Biochemist: What are we starting from?

Structural biologist: The target is the chaperone modulatory protein CbpM from Betaproteobacteria: MLLASQLTIPTKEATMQSSPFIELNEVAQLCQLDQEDLKELLDYGTIPVVASDSDDVCIPSTSLEALQKASQIRRDYALDLFTMAILVNYLERISELERTNSKLRDEVAQCSN

The starting design is an 80-residue helical minibinder: DSEERKAEIVRLFQDFMELAREIASEHPDLSEEAARAIVSAFPPGPRYIRRAARDGVSPADIRTRLRESLAKLIEILTRL

Backbone model:
Amino acid sequence: MLLASQLTIPTKEATMQSSPFIELNEVAQLCQLDQEDLKELLDYGTIPVVASDSDDVCIPSTSLEALQKASQIRRDYALDLFTMAILVNYLERISELERTNSKLRDEVAQCSN
Amino acid sequence: DSEERKAEIVRLFQDFMELAREIASEHPDLSEEAARAIVSAFPPGPRYIRRAARDGVSPADIRTRLRESLAKLIEILTRL
């Protein structure tokens, strides 16, 4: 039996789970946070929250990376949740600036011949 | 009562912005961008401030907690 079949090309739909919102249960798992800690973190008000159609509370997917980085730093340096909330807001601001810079570079590249 | 509480929260925000500016000025090794990002992270959020006021936590205690948190974050972030 030869492996000459080239028909099984993996269709890598890198299905970016680019849903614009992520439910809190999934966020807690991805960030390795207790749900109680996550709820306290959100009560500080530095992360936007939205209600889904089913009244589940969600956060924007763009906040996930900042939360994951902040949770790692929190564990490494034993930060309290108050300090972690400030760190999340700082990391989100940095991420926003990086996106803006990347857009400007892309626009310049498109204009150059 | 409600209007008075809102005014108190706004004043606390202004106090926290001044605190963040003070702390940033104490660290001349920070870039202007990093200092602005730190200042823009203050205050921690109006819901937390309202809860703290309801629970009797004084503004001085919140200010001290913010100063300690910022000092720790600056140390961590400058170490990379």
């Amino acid at each position: 039996m030869l492996l000459a079949s080239q028909l099984t090309i993996p269709t890598k739909e890198a299905t970016m789970q680019s849903s614009p919102f992520i439910e809190l249960n999934e966020v807690a798992q991805l960030c390795q946070l207790d749900q109680e800690d996550l709820k306290e973190l959100l009560d500080y008000g530095t992360i936007p929250v939205v209600a889904s159609d089913s009244d589940d509370v969600c956060i924007p997917s763009t906040s996930l990376e900042a939360l994951q980085k902040a949770s790692q730093i929190r564990r490494d340096y034993a930060l309290d949740l108050f300090t972690m909330a400030i760190l999340v807001n700082y990391l989100e601001r940095i991420s926003e600036l990086e996106r803006t810079n990347s857009k400007l570079r892309d626009e310049v590249a498109q204009c150059s011949n | 009562d409600s209007e008075e509480r809102k005014a108190e929260i706004v004043r606390l925000f202004q106090d926290f912005m001044e605190l963040a500016r003070e702390i940033a000025s104490e660290h001349p090794d920070l870039s202007e961008e990093a200092a602005r990002a730190i200042v823009s992270a203050f205050p921690p959020g109006p819901r937390y401030i309202r809860r703290a006021a309801r629970d009797g936590v004084s503004p001085a205690d919140i200010r001290t907690r913010l100063r300690e948190s910022l000092a720790k974050l600056i140390e961590i972030l400058t170490r990379l």

None of these binders has been made or assayed; all structures and outcomes are computed. The binder's second, third and fourth helices cover a largely hydrophobic target surface that includes Tyr44, Phe82, Ile86 and Tyr90.

Biochemist: Is this binder improved by Ser69Tyr?

Structural biologist: It appears not; predicted binding worsens sharply. The binder's Ser69, on the fourth helix, lies against target Phe82 and hydrogen-bonds to Thr83. With tyrosine, no reliable pose emerges, probably because the ring cannot fit that tight space. The starting design stays.

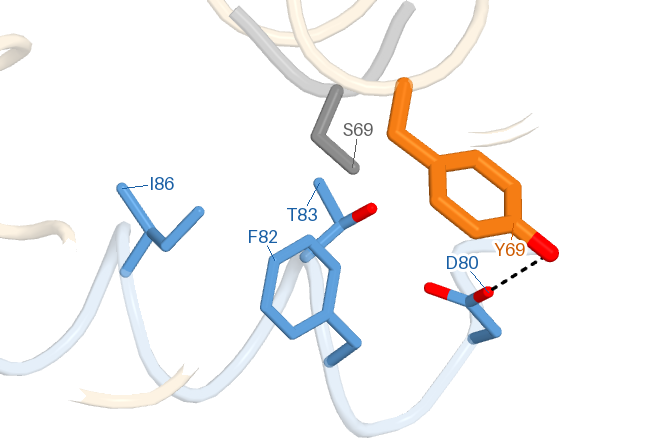
Ser69Tyr near target Asp80, Phe82, Thr83 and Ile86, with the old side chain gray, the new one orange and target residues blue. Each close-up shows one of several predicted models, with close polar atoms joined by dashes; the text follows the consensus of the predictions, so the two can differ.

Biochemist: Do Ala34Asp, Phe42Trp and Arg65Asn together make it bind better?

Structural biologist: No, it is predicted to bind worse, so they are dropped. Originally, binder Ala34 grazes target Tyr90, Phe42 in a loop meets Ile86, and Arg65 rests on Phe82. The variant has no trustworthy placement, and no single mutation can be blamed.

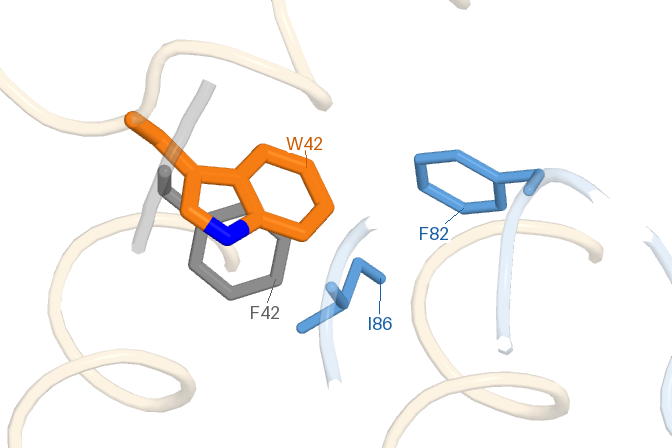
Phe42Trp near target Phe82 and Ile86.

Biochemist: Would the variant with Pro44Ile, Gly45Ala and Lys72Thr bind less well than the running best?

Structural biologist: No, it is predicted to bind far better, and becomes the running best. At the start of the binder's third helix, Pro44 touches only target Phe82. In a shifted pose, isoleucine also reaches target Tyr44, Thr46, Ile86 and Asn89. Binder Ala45 gives up glycine's backbone hydrogen bond to target Tyr44, while Thr72 mostly lets go of target Leu79. Broader hydrophobic burial is a plausible reason, though the three mutations share the credit.

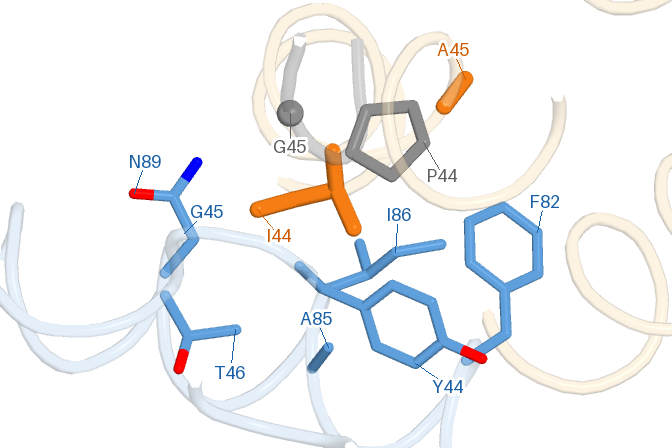
Pro44Ile and Gly45Ala near target Tyr44, Thr46, Phe82, Ile86 and Asn89.

Biochemist: Is Tyr48Phe deleterious to binding?

Structural biologist: No, it is predicted to be neutral, and is not kept. Either ring on the binder's third helix sits against target Tyr44 and Phe82, so the hydroxyl seems dispensable.

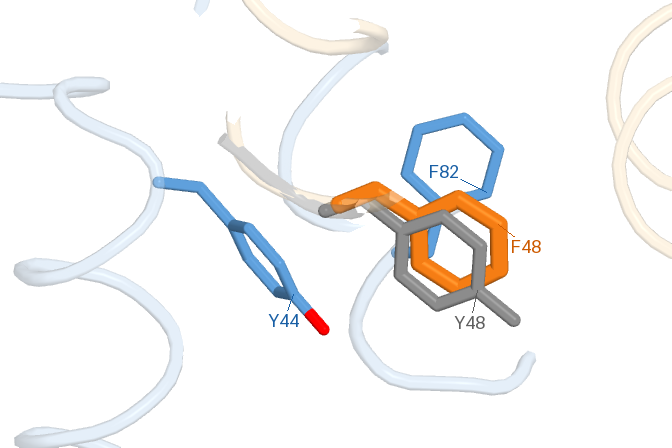
Tyr48Phe beside target Tyr44 and Phe82.

Biochemist: With Ser40Val and Ile76Ala, does the binder become less sticky?

Structural biologist: Yes, much less sticky in the prediction, so both are discarded. At binder position 40, valine gains target Ile86 but loses Tyr90 and a backbone hydrogen bond to Asn89. On the fourth helix, shrinking Ile76 keeps target Tyr77 but releases Leu79. Either loss could matter.

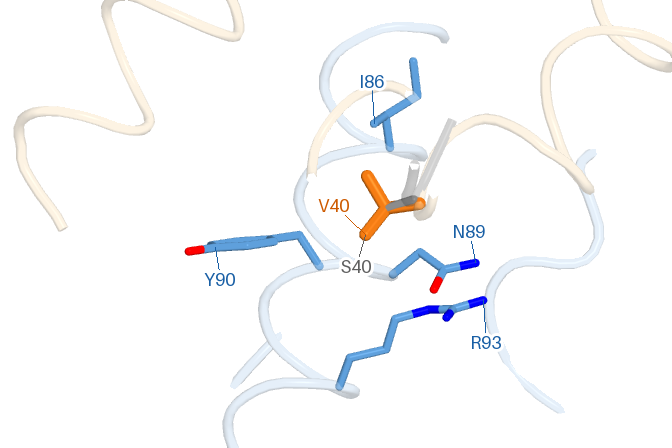
Ser40Val near target Ile86, Asn89, Tyr90 and Arg93.

Biochemist: Is the binder improved by Leu77Phe?

Structural biologist: It appears so; predicted binding improves, and this becomes the running best. Late in the binder's fourth helix, leucine no longer has a lasting target contact, whereas phenylalanine reaches target Tyr90. The larger ring probably closes a gap. Binder Phe16 also gains target Phe82 and Glu33 forms a salt bridge with Arg93, although binder Arg36 and Ser40 lose contacts.

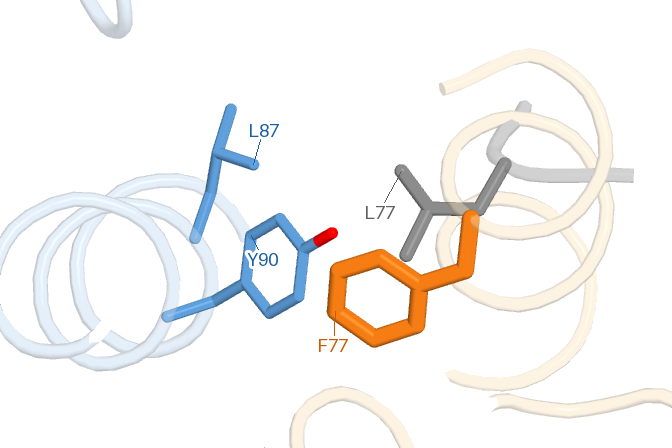
Leu77Phe near target Leu87 and Tyr90.

Biochemist: Does Ala34Ile make it bind better?

Structural biologist: No, predicted binding stays about the same, so alanine remains. On the binder's second helix it only brushes target Tyr90, and isoleucine finds no consistent partner. Binder Arg36 and Ser40 regain contacts while those just gained by Phe16 and Glu33 disappear, perhaps an even trade.

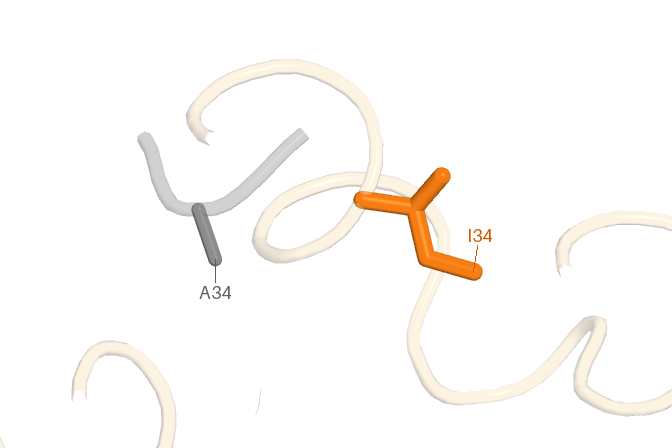
Ala34Ile, with the old binder laid onto the new pose and no target residue close enough to draw.

Biochemist: Would the variant with Glu33Tyr, Ala45Asp and Ser69Val bind less well than the running best?

Structural biologist: Yes, far less well by prediction, and it is set aside. The binder adopts a different pose. Its Tyr33 loses the salt bridge to target Arg93 and moves toward Glu98 and Asn101. Its Asp45 leaves target Phe82, a poor partner for a charge, and Val69 cannot make serine's hydrogen bond to Thr83. Any of these might drive the rearrangement.

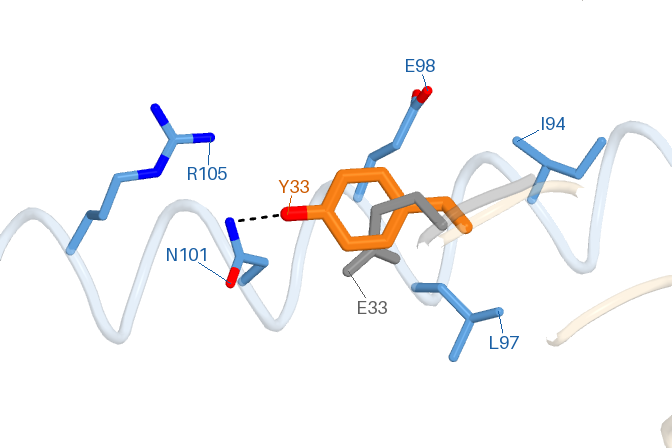
Glu33Tyr near target Ile94, Leu97, Glu98 and Asn101, with the old binder laid onto the new pose.

Biochemist: Are Ile44Tyr and Glu75Leu deleterious together?

Structural biologist: Yes, strongly so in the model, and neither is kept. At binder position 44, tyrosine hydrogen-bonds to target Asn89 but abandons the rings of target Tyr44 and Phe82. Binder Leu75 loses glutamate's contact with target Tyr77. The new bond apparently cannot repay the lost packing.

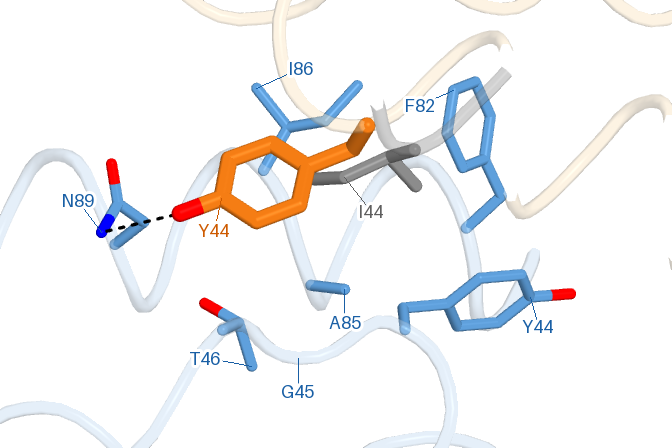
Ile44Tyr near target Tyr44, Gly45, Thr46, Phe82 and Asn89.

Biochemist: With Arg5Gln, does the binder become less sticky?

Structural biologist: No, it is predicted to be about equally sticky. Neither side chain on the binder's first helix engages the target, and arginine stays.

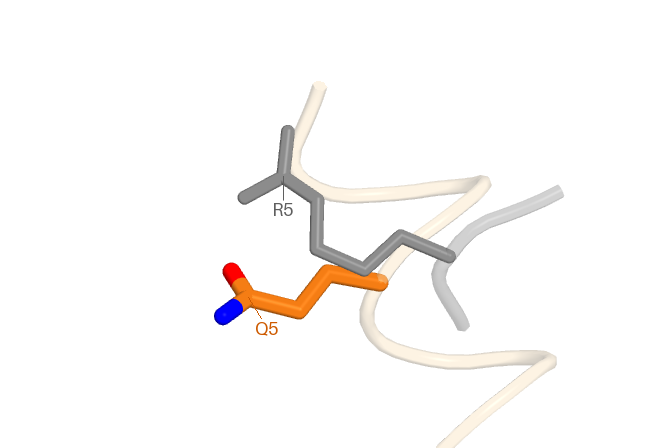
Arg5Gln, with no target residue close enough to draw.

Biochemist: Is the binder improved by Ala41Ile, Ala45Ile and Ile76Val?

Structural biologist: It appears not; predicted binding falls steeply, and all are dropped. Binder positions 41 and 45 still touch target Ile86 and Phe82, respectively, so the added bulk finds no new partner and may crowd the interface. Binder Val76 keeps target Ile73 and Tyr77 but loses Leu79, as alanine did. That is suggestive, though neither shortening appears alone.

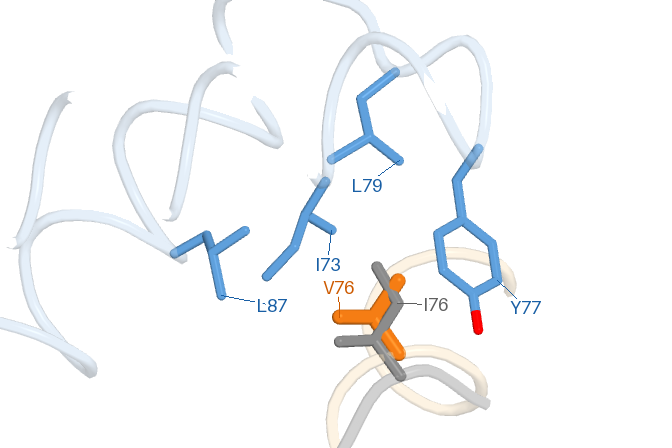
Ile76Val near target Ile73, Tyr77, Leu79 and Leu87.

Biochemist: Do Ala37Thr, Tyr48Phe and Asp61Glu make it bind better?

Structural biologist: No, predicted binding is about the same, so the running best stands. Binder position 37 stays on target Tyr90, position 48 stays on Tyr44 and Phe82, and position 61 remains out of contact. Elsewhere, binder Ala34 gains target Tyr90 and Ile44 gains Ala85 and Ile86, but binder Phe16 leaves Phe82 and Ser40 loses a hydrogen bond to Asn89.

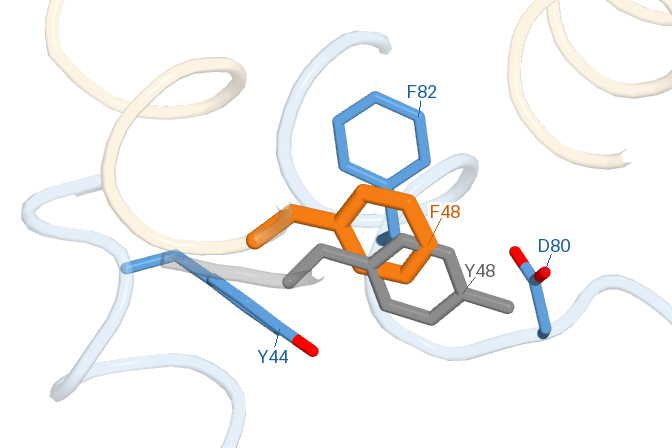
Tyr48Phe near target Tyr44, Asp80 and Phe82.

Biochemist: Would the variant with Ala37Thr and Leu66Met bind less well than the running best?

Structural biologist: No, it is expected to bind better, and both mutations are carried forward. Binder Thr37 meets target Tyr90 and Met66 meets Phe82, just as their predecessors do. The previous variant's gains at binder Ala34 and Ile44 recur, this time without losing Phe16's contact. Flexible methionine may fit the ring of Phe82 more comfortably, but its contribution is not isolated.

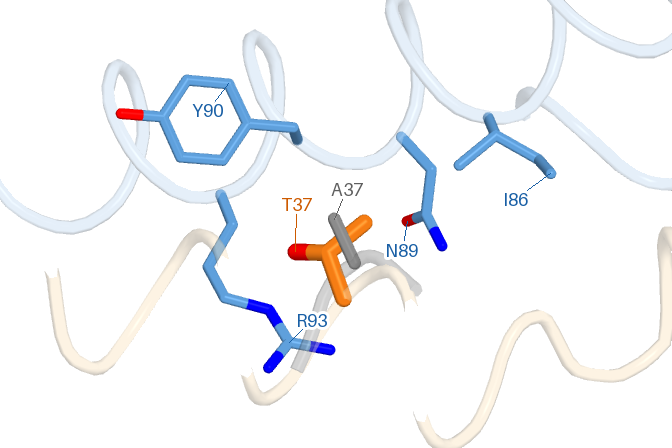
Ala37Thr near target Ile86, Asn89, Tyr90 and Arg93.

Biochemist: Are Ile9Ala and Tyr48His deleterious together?

Structural biologist: Yes, they are predicted to weaken binding, and are not kept. Binder His48 still touches target Tyr44 and Phe82, even hydrogen-bonding to the former, but binder Ala45 loses Phe82. A smaller, more polar ring may cover this patch less well. Binder position 9 has no target contact either way, though trimming it could loosen the fold.

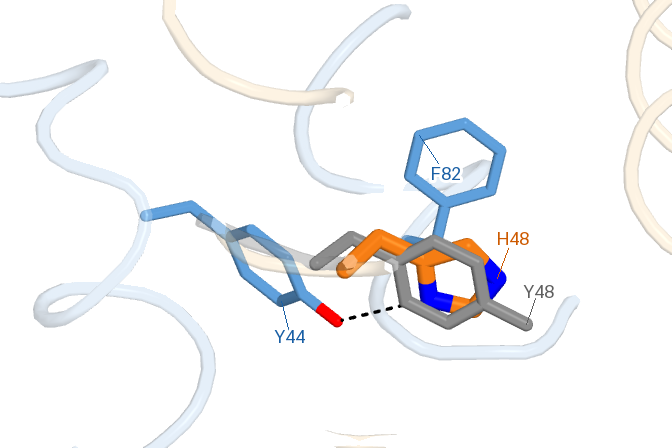
Tyr48His beside target Tyr44 and Phe82.

Biochemist: With Ile44Trp, does the binder become less sticky?

Structural biologist: Yes, predicted stickiness drops greatly, so isoleucine stays. Tryptophan keeps target Tyr44 and Asn89 and adds Thr46, but loses Phe82, Ala85 and Ile86. Binder Ala45, Met66 and Ser69 all come away from Phe82 too. As with tyrosine here, a large ring seems unable to settle where isoleucine fits.

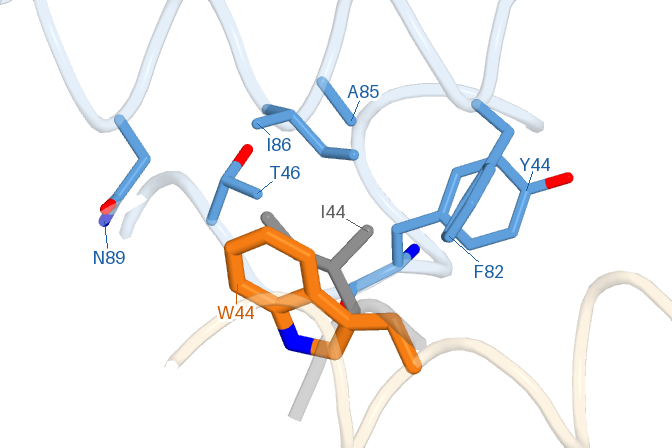
Ile44Trp near target Tyr44, Thr46, Phe82, Ala85, Ile86 and Asn89.

Biochemist: Is the binder improved by Arg79Lys?

Structural biologist: It appears not; predicted binding hardly changes, and arginine remains. Near the binder's C-terminus it skims target Tyr77, whereas lysine hydrogen-bonds to it. An exposed bond probably gains little because water competes for it.

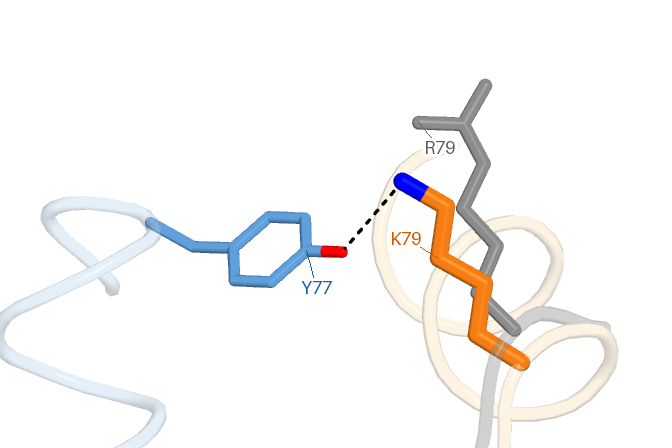
Arg79Lys beside target Tyr77.

Biochemist: Does Met17Glu make it bind better?

Structural biologist: No, predicted binding stays about level, so methionine is retained. Neither residue on the binder's first helix holds onto the target. Binder Leu73 loses target Leu87, with no evident cost.

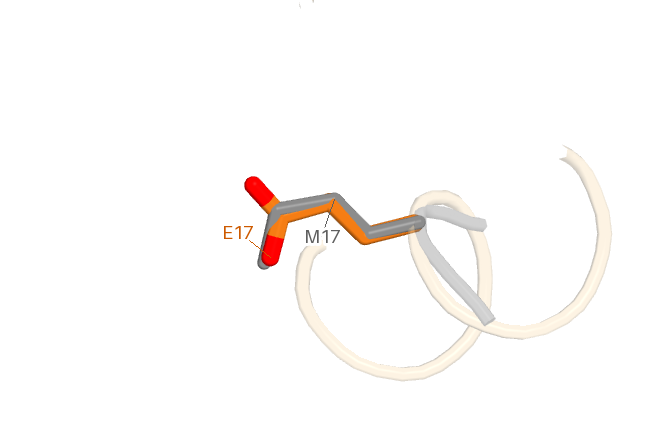
Met17Glu, with no target residue close enough to draw.

Biochemist: Would the variant with Glu33Phe, Ala41Lys and Tyr48Ser bind less well than the running best?

Structural biologist: Yes, far less well in the prediction, and it is rejected. No dependable pose is found. The mutations remove the charge that pairs with target Arg93, introduce one where alanine meets Ile86, and strip the ring from against Tyr44 and Phe82. Each could plausibly hurt.

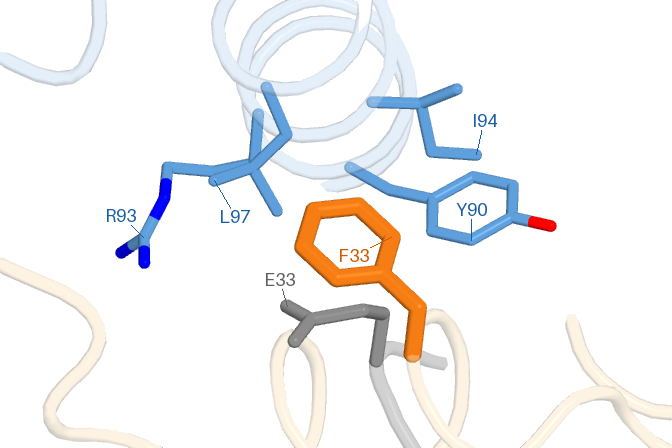
Glu33Phe near target Tyr90, Arg93, Ile94 and Leu97.

Biochemist: Are Ile38Met, Ile44Glu and Leu73Phe deleterious together?

Structural biologist: Yes, severely so by prediction, again without a credible pose, and none is kept. Beforehand, binder Ile38 has no stable target contact, Ile44 fills a largely nonpolar site, and Leu73 lies against target Thr83, Ile86 and Leu87. Burying glutamate or wedging in phenylalanine could explain it, but the effects cannot be separated.

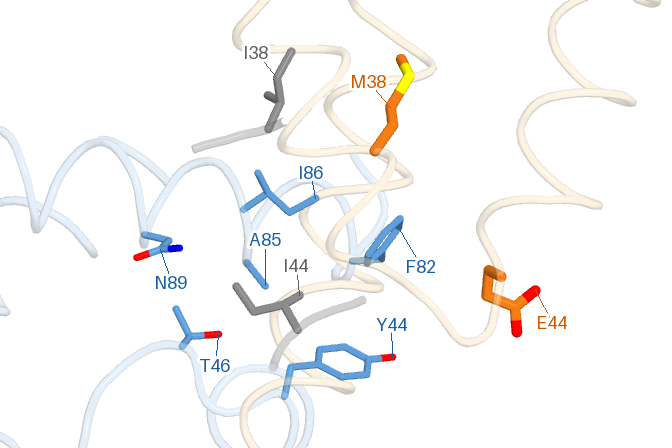
Ile44Glu and Ile38Met with target Tyr44, Phe82, Ile86 and Asn89, the variant laid onto the earlier design's pose.

Biochemist: Which design comes out best overall?

Structural biologist: The one carrying Ala37Thr, Pro44Ile, Gly45Ala, Leu66Met, Lys72Thr and Leu77Phe: DSEERKAEIVRLFQDFMELAREIASEHPDLSEEAARTIVSAFPIAPRYIRRAARDGVSPADIRTRMRESLATLIEIFTRL

It is predicted to bind far better than the starting design, with a confidently modelled interface.

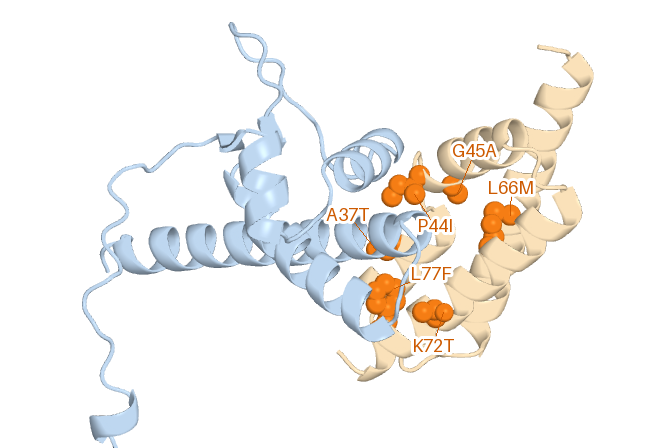
The whole final complex, with the target pale blue, the binder pale orange and side chains that differ from the start as orange spheres.

Biochemist: So what does this target want from a binder?

Structural biologist: The predictions favor closely fitted hydrophobic cover over target Tyr44, Phe82, Ile86 and Tyr90. On the binder, that means a branched aliphatic isoleucine at 44, tyrosine or phenylalanine at 48, and phenylalanine at 77. Small residues seem suited to 41, 45 and 69, where serine also hydrogen-bonds to target Thr83. Binder Thr37, Met66, Leu73 and Ile76 complete the packing, though the evidence for each comes from combined mutations. At the edges, binder Glu33 and Arg51 pair with target Arg93 and Glu40, respectively.

The clearest things to avoid are large rings at binder positions 44 and 69. More tentatively, the predictions disfavor charges at 41, 44 or 45, a small or polar residue at 48, shortening Ile76, and trading hydrophobic packing for an extra hydrogen bond.